Target: shikimate kinase from Desulfobacterales (the sequence may be one domain of it).
Target sequence: MFNNIYLTGYRCTGKTTVGRILAERMHRHVVDTDGFIVGYAGASVDEIVKRDGWEGFRKLERFALRQVADGEKAVVATGGGIVLSPENRRLMRGSGVVIWLKARVHTLARRMAADEATATQRPSLTGARVEDEIASVLAERDPLYREAAHVTIETDGMSPDEVAEEILRQVKDV
Starting binder, a 68-residue minibinder: MFTFYEAIAILEILEERGISIEELKKKLSPPDYGLLFAYVGGLPADAPEEEKEKYRKAKEEVKKKFFQ

Co-folded model of the target and the binder:
């Protein structure tokens, strides 16, 4: 039996929320790799990227994942770009069960718009532009999420509780 | 590396004593410092007694190592 359960997927797929529910059901704890990075660096993701570029952030992400993979048995919520590194994909597959939380572009765009609705200094662009941007990122990342994953969950139309229950059902079969 | 119980115990002691986490940073390895921020949630008040005992033991150990 692998040690960890890794939740992967694009932003706004509910990794942390689903992770908490899943961990409660499995009597495990949740570890958030972005939380590790932010705390370790003493800076937000945006600040790290402005200061050190994406390469700097990815170095911290690889470091964080190595530490988490060597730690206690957990449900691990990962960042949306963690799959970009082949080393990370191999590490996750070698140290746990990798779950891809997949959602359609439209669903992701709607969730991101809701997150931004609380405060904006200028009007939001049309949903089509946001959807095009998401689709562009996923064109690159979906093959990597698929390659890394032992299990894929199509989350559209599902509550976080339903997603967690489906993960539990499928992890028993793995 | 810090377990969940050790991490939440350290954070609780820092709050109880009014100690800045930056003061502890120099006593910790980089992985341990990162783990203080990685665990999501805490120990609920109605947690099972087994979980509470794990927490109490972790709290005593971290007090010895870092706060005495």
């Amino acid at each position: 039996m692998f040690n960890n359960i890794y939740l992967t997927g694009y932003r706004c797929t509910g990794k942390t929320t689903v992770g908490r529910i899943l961990a409660e059901r499995m009597h495990r704890h949740v570890v958030d790799t972005d939380g590790f990075i932010v705390g370790y660096a003493g800076a937000s993701v945006d600040e790290i990227v402005k200061r050190d570029g994406w390469e700097g952030f990815r170095k911290l992400e690889r470091f964080a994942l190595r530490q988490v993979a060597d730690g206690e048995k957990a449900v691990v919520a990962t960042g949306g770009g963690i799959v970009l590194s082949p080393e990370n994909r191999r590490l996750m597959r070698g140290s746990g069960v990798v779950i891809w939380l997949k959602a359609r572009v439209h669903t992701l765009a709607r969730r991101m718009a809701a997150d931004e609705a609380t405060a904006t200094q200028r009007p939001s662009l049309t949903g089509a532009r946001v959807e095009d941007e998401i689709a562009s990122v996923l064109a690159e990342r979906d093959p990597l999420y698929r390659e890394a994953a032992h299990v894929t969950i199509e989350t559209d139309g599902m509550s976080p509780d339903e997603v967690a229950e489906e993960i539990l059902r499928q992890v028993k079969d793995v | 590396m810090f377990t969940f119980y050790e991490a939440i115990a350290i954070l609780e002691i820092l709050e109880e004593r009014g100690i800045s986490i930056e003061e502890l940073k120099k006593k910790l390895s980089p992985p341990d410092y990162g783990l203080l921020f990685a665990y999501v949630g805490g120990l609920p008040a109605d947690a099972p007694e087994e979980e509470k005992e794990k927490y109490r033991k972790a709290k005593e150990e971290v007090k010895k190592k870092f706060f005495q």
All the structures and binding effects described here are computed predictions; none has been measured.

Round 1: What happens when Y33W, A38V and V40Y go into the starting design together? Positions 33 and 38 lie on the binder's third helix, and 40 is in the loop just after it. All three edits add bulk.

Result: The trio is predicted to impair binding severely, so the baseline stays as it was. Before the edits, the binder's A38 pairs backbone to backbone with the target's D32 and rests on F36, while V40 pairs the same way with V30 and also touches R20. Y33 makes only slight contact with G39 and Y40. Afterwards the model finds no reliable placement for the binder. The added size may not fit, but the three edits can't be told apart.

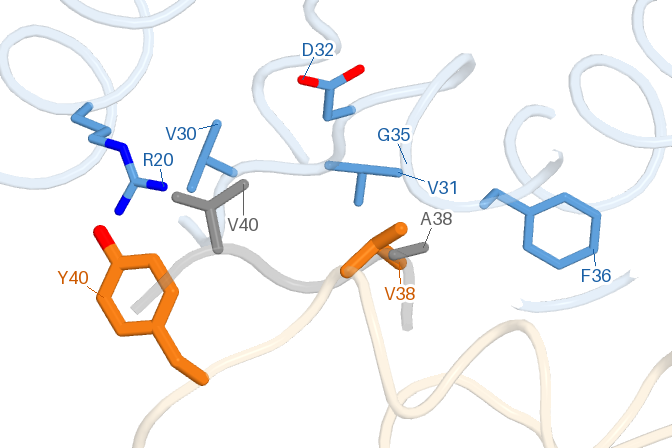
The binder edits A38V and V40Y near the target's R20, V30, D32 and F36, with old side chains gray, new ones orange and target residues blue. In every panel, a dashed line is a polar contact in that particular model; the text goes by what most predictions agree on, which may be fewer bonds.

Round 2: How does the baseline respond to F37K? This edit, also on helix 3, trades an aromatic ring for a long, positively charged chain.

Result: Predicted affinity is far lower, and the edit is dropped. F37 lies against the target's G39, a helix residue with no side chain of its own. With K37, no dependable pose remains. A likely reason is that a charged group is a poor replacement for a nonpolar ring here.

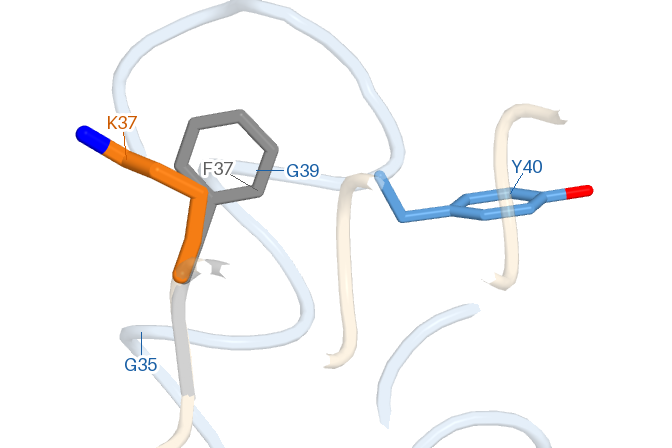
The binder edit F37K beside the target's G35, G39 and Y40.

Round 3: What does P31V do? Position 31 is near the start of helix 3, and the edit swaps a rigid proline for a branched, nonpolar valine.

Result: The edit is predicted to improve binding, and P31V joins the baseline. P31 touches the target's F63 and Q67; V31 touches F36, Y40 and F63, so it now meets three aromatic residues. Nonpolar valine probably suits that company. The gain comes despite losses elsewhere: M1 leaves D70, Y39 leaves H29, and the hydrogen bond from F4's backbone to E72 disappears.

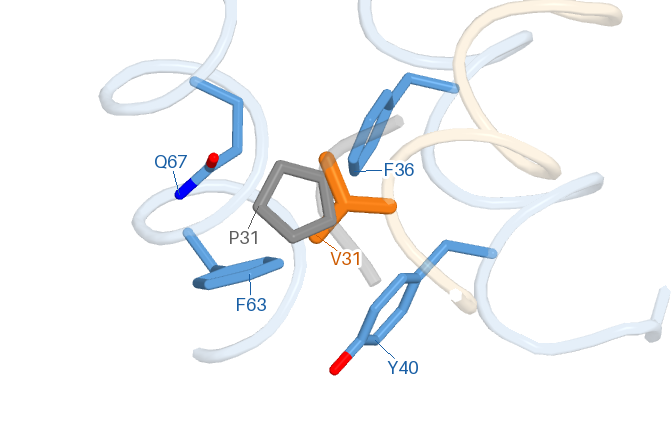
The binder edit P31V among the target's F36, Y40, F63 and Q67.

Round 4: With V31 in place, what does G34A change? The edit gives a helix 3 glycine a single methyl group.

Result: This version scores above the baseline and replaces it. G34 only brushes the target's G35, F36, G39 and Y40, whereas A34 sits firmly against F36 and Y40. The small nonpolar methyl plausibly adds useful contact with those two rings. At the other end of the binder, T3 now meets E72, and F4's backbone hydrogen bond to E72 returns.

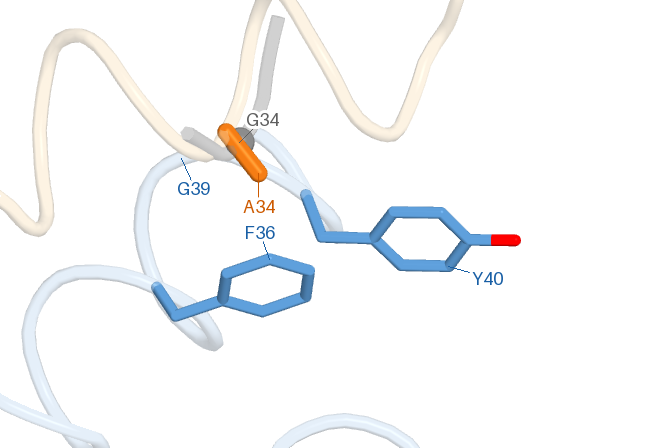
The binder edit G34A facing the target's F36, G39 and Y40.

Round 5: What if T3R is made alone? Position 3 is in the loop before the binder's first helix, and the edit replaces a small polar residue with a long, positively charged one.

Result: Predicted affinity is lower, so T3 stays. This is despite R3 keeping the contact with the target's E72 and adding a salt bridge to it, while Y39 regains H29. The contacts do not explain the drop; they show only that an extra salt bridge need not bring a better prediction.

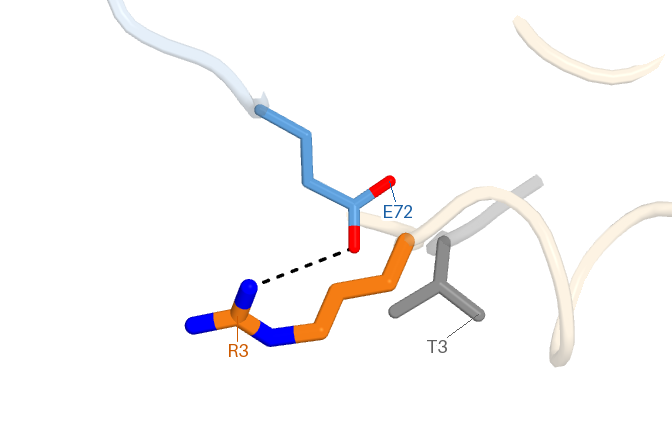
The binder edit T3R next to the target's E72.

Round 6: What if T3R is made together with F2L and E6Q? F2L keeps a nonpolar residue in the opening loop, and E6Q removes a negative charge from helix 1.

Result: The combination is predicted to improve binding, and all three edits enter the baseline. R3 touches E72, this time without a salt bridge, and Y39 again reaches H29. Neither position 2 nor position 6 has a lasting target contact before or after. Since T3R alone falls short in round 5, its companions seem to matter, but nothing separates F2L from E6Q, and the contacts don't show how they help.

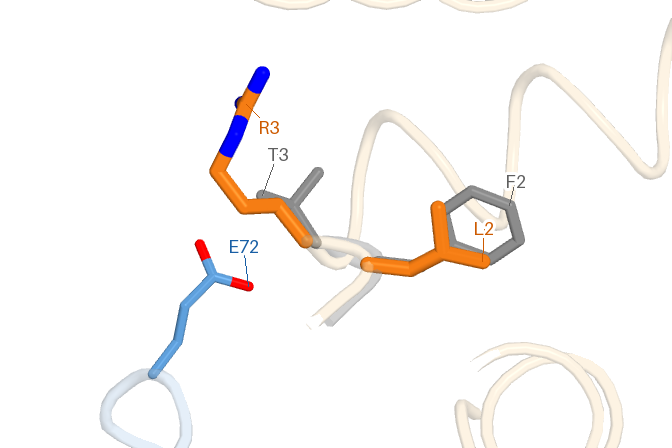
The binder edits T3R and F2L near the target's E72.

Round 7: How does Y39N fare? Position 39 is in the loop right after helix 3, and the edit exchanges a large aromatic residue for a smaller, polar one.

Result: It scores far below the baseline and is not kept. Y39 rests on the target's H29 and V31; N39 loses both and just grazes V30. The smaller side chain probably can't replace the surface the tyrosine ring covers.

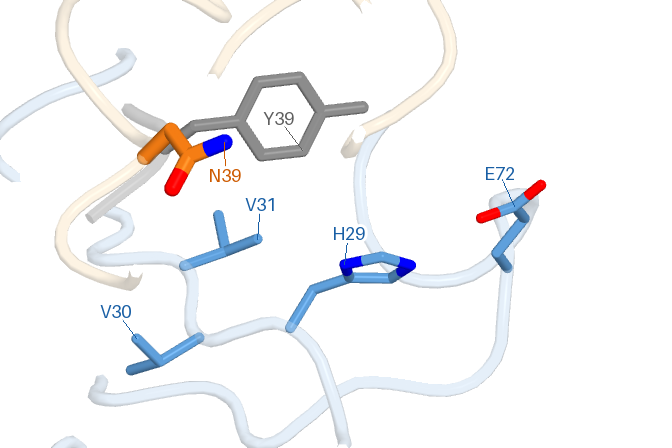
The binder edit Y39N near the target's H29, V30, V31 and E72.

Round 8: What does F37T do at the helix 3 position tested in round 2? This time the ring gives way to a small, uncharged polar residue.

Result: Binding is predicted to be much weaker, and F37 remains. T37 still touches the target's G39, and its side chain gains a hydrogen bond to the backbone of G35. Elsewhere, R3 swaps its contact with E72 for a salt bridge to D70, P44 picks up H27, and F4's backbone loses its hydrogen bond to E72. The new polar contacts apparently don't make up for the lost aromatic bulk.

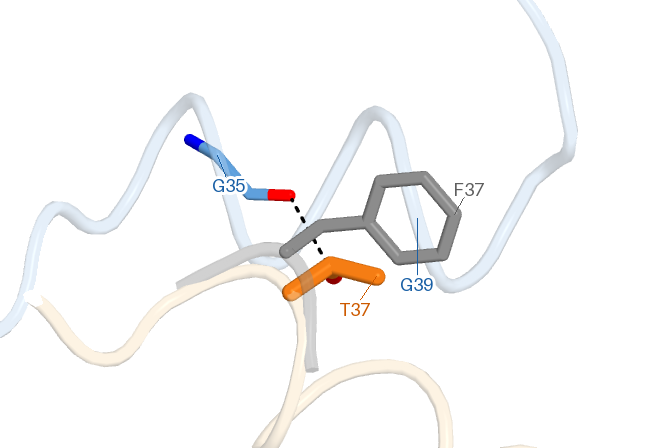
The binder edit F37T beside the target's G35 and G39.

Round 9: What follows from K25E, P30S and V40I together? They reverse a charge on helix 2, replace a proline on helix 3 with a small polar residue, and slightly lengthen a nonpolar side chain in the loop beyond.

Result: The set is predicted to impair binding heavily, and none of it is retained. K25 has no steady target contact, P30 rests on the target's Y40, and V40 touches R20 and V30 while pairing with V30's backbone. The edited binder has no trustworthy pose. Losing P30's nonpolar surface may contribute, but the edits are not isolated.

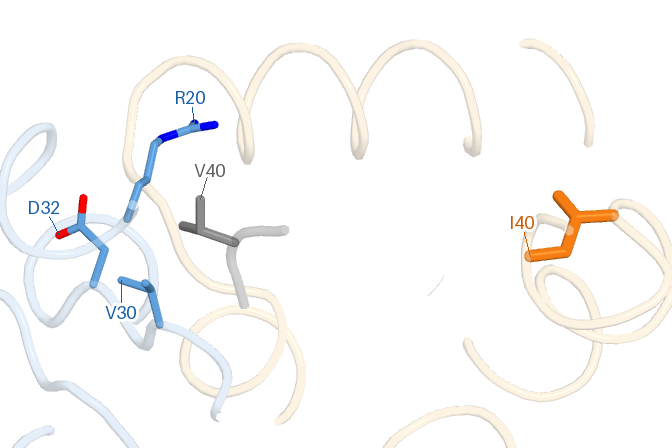
The binder edit V40I, laid onto the earlier design's pose, near the target's R20, V30 and D32.

Round 10: What if F37G removes the side chain at position 37 altogether?

Result: Predicted affinity falls far below the baseline's, so the phenylalanine stays. Its contact with the target's G39 has nothing to replace it, and the model no longer places the binder with confidence. Together with K37 and T37, this suggests that the position needs large nonpolar bulk.

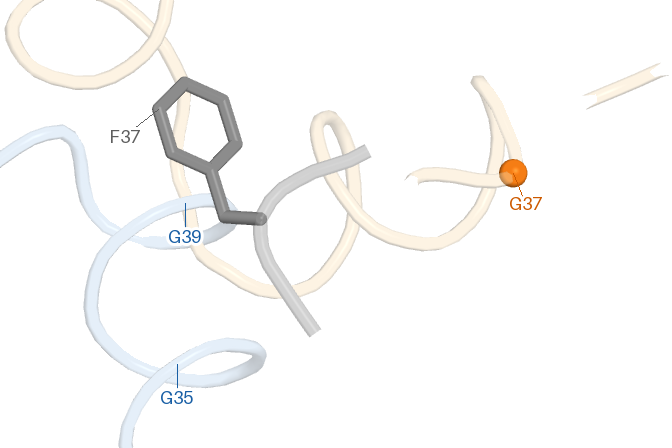
The binder edit F37G, laid onto the earlier design's pose, beside the target's G35 and G39.

Round 11: What does A34S do? It adds one hydroxyl to the alanine introduced in round 4.

Result: The variant scores far below the baseline, and A34 is kept. A34 lies against the target's F36 and Y40; with S34, the confident pose is gone. The two side chains are close in size, so the serine's polarity is the likelier problem beside these rings.

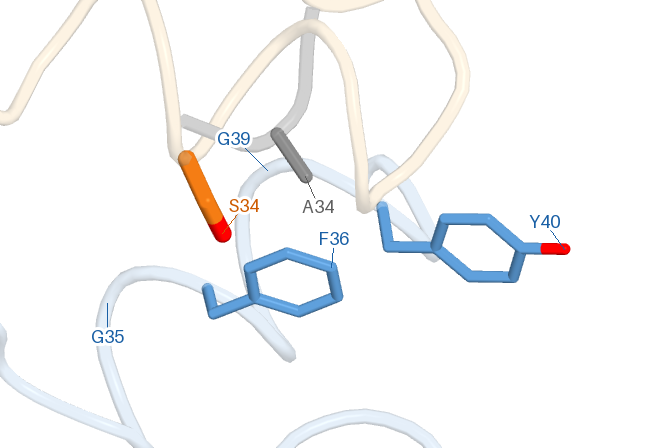
The binder edit A34S, laid onto the earlier design's pose, near the target's G35, F36, G39 and Y40.

Round 12: How do P30V, A38L and Y39L behave as a group? All three put an aliphatic side chain on or just after helix 3.

Result: Together they are predicted to impair binding greatly, and the baseline is unchanged. They replace P30 on the target's Y40, A38 on F36 and beside D32, and Y39 on H29 and V31. No convincing pose survives. A bulkier residue at 38 or a missing ring at 39 could be responsible; the round can't say which.

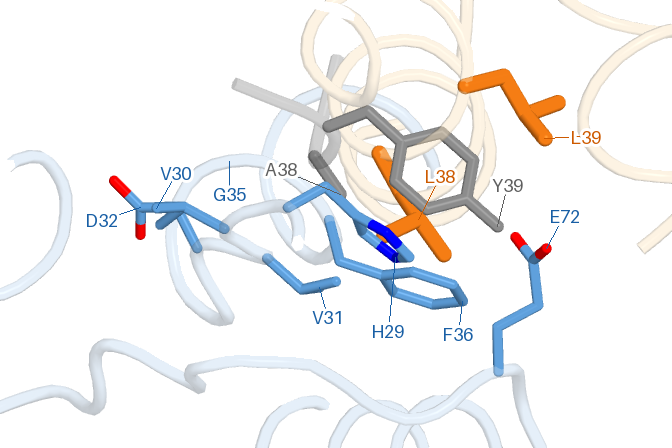
The binder edits A38L and Y39L, laid onto the earlier design's pose, near the target's H29, V31, D32 and F36.

Round 13: What happens with M1N, R3H and V40D? Two edits alter the opening loop, and the third puts a negative charge in the loop after helix 3.

Result: The combination is predicted to bind less well, and it is set aside. D40 forms a salt bridge with the target's R20 and keeps both its contact and its backbone pairing with V30. Against that, H3 loses E72, N1 keeps only a faint touch on Q67, and V31 lets go of Q67. The new charge pair apparently doesn't offset the rest, though no single edit can be blamed.

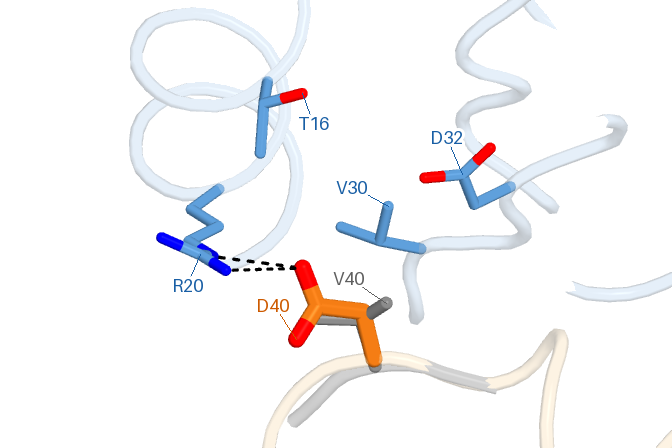
The binder edit V40D near the target's T16, R20, V30 and D32.

Round 14: What does A38S do on its own? It adds a hydroxyl at the end of helix 3.

Result: Predicted affinity is far lower, and A38 stays. Yet S38 keeps the backbone pairing with the target's D32 and the contact with F36. The recorded losses are distant: R3 leaves E72, as does F4's backbone hydrogen bond. The contacts at position 38 therefore do not explain the size of the drop.

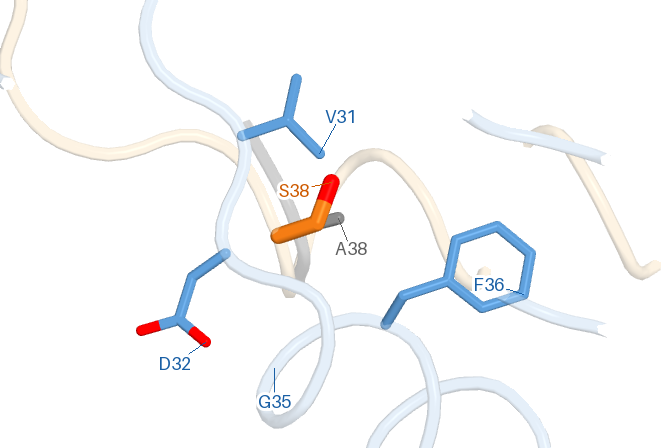
The binder edit A38S near the target's V31, D32, G35 and F36.

Round 15: And A38N, which places a larger polar side chain at the same position?

Result: It too scores far below the baseline and is rejected. Here the model loses its confident pose, and with it A38's pairing with D32 and contact with F36. Asparagine's size and polarity both probably count against it.

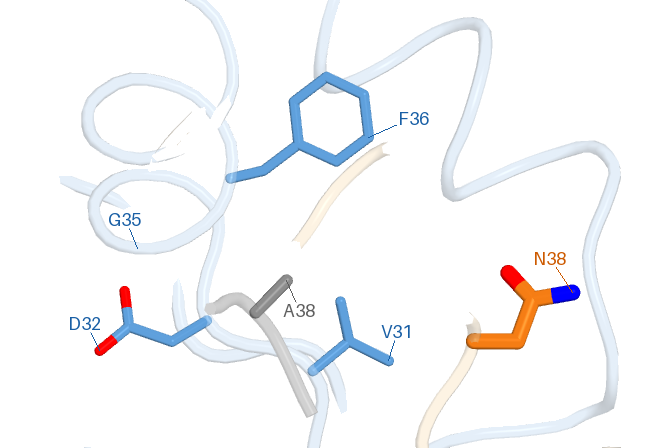
The binder edit A38N, laid onto the earlier design's pose, near the target's V31, D32, G35 and F36.

Round 16: What do L35I, F37Y and A38G do together? They reshape one side chain, add a hydroxyl to a ring and remove a methyl, all on helix 3.

Result: The trio is predicted to impair binding badly, so nothing changes in the baseline. L35 and A38 both touch the target's F36, F37 touches G39, and A38 also pairs with D32. The altered binder has no reliable pose. Which edit does the harm is unknown, so this is only weak evidence against tyrosine at 37.

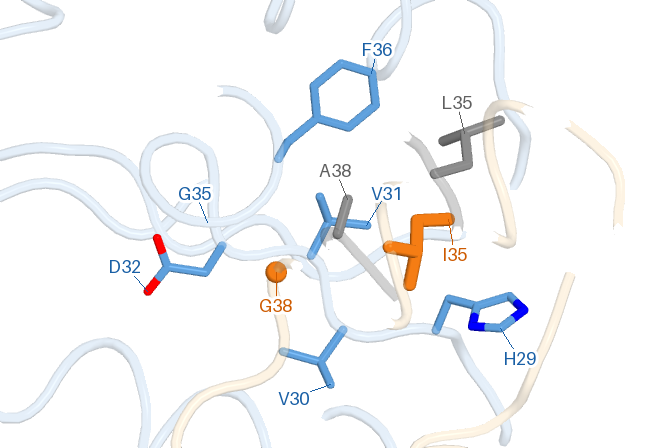
The binder edits A38G and L35I near the target's V31, D32, G35 and F36.

Round 17: What does V31A do? It trims the valine brought in during round 3 to a single methyl.

Result: Predicted affinity is far lower, and V31 remains. The valine touches the target's F36, F63 and Q67, and with A31 no confident pose is left. Alanine is probably too small to fill the space valine occupies.

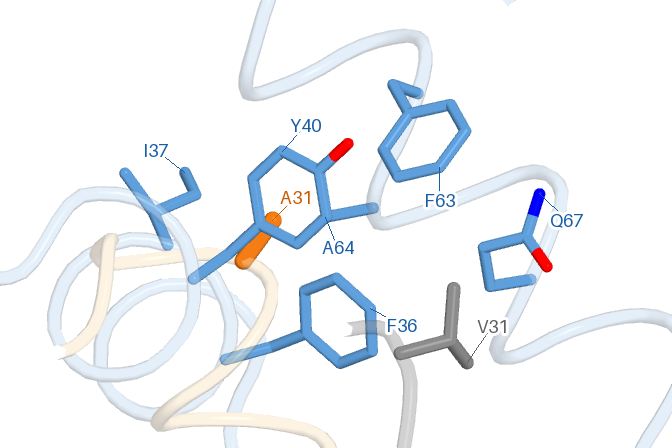
The binder edit V31A, laid onto the earlier design's pose, near the target's F36, Y40, F63 and Q67.

The overall best is the baseline set in round 6: the starting design plus F2L, T3R, E6Q, P31V and G34A. It is predicted to bind far better than the start.

Final binder sequence: MLRFYQAIAILEILEERGISIEELKKKLSPVDYALLFAYVGGLPADAPEEEKEKYRKAKEEVKKKFFQ

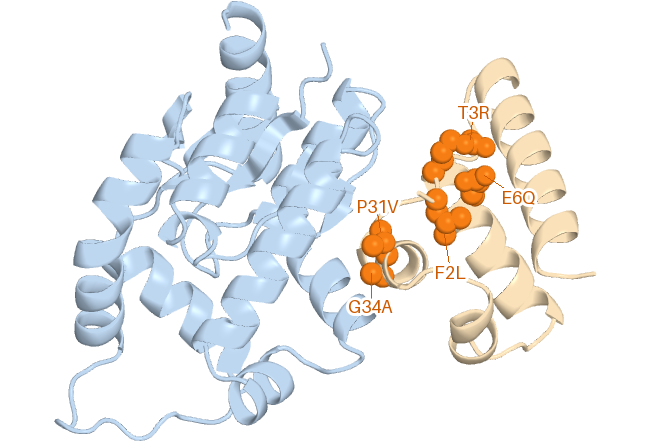
The whole final complex, with the target pale blue, the binder pale orange and the side chains that differ from the start shown as orange spheres.

What do the predictions favor against this target? Mostly, a nonpolar helix 3 set against the target's F36, G39, Y40 and F63. Position 31 favors valine over proline or alanine. Position 34 favors alanine: glycine offers less, and serine fares much worse. Position 37 favors phenylalanine, with lysine, threonine and glycine all far behind. Position 38 favors alanine, since serine and asparagine each fail alone; larger valine and leucine, and smaller glycine, fail only in company.

In the loop after that helix, tyrosine at 39 is clearly preferred to asparagine for covering H29 and V31. Valine at 40 is the safest choice beside R20 and V30, although its replacements were never tested alone. The same caution applies to P30 and L35.

Near E72, arginine at position 3 helps only alongside F2L and E6Q. The pattern to avoid is giving up well-fitted nonpolar contact for a new charge or hydrogen bond: T3R alone, F37T and the set containing V40D all gain polar contacts, yet are predicted to bind less well.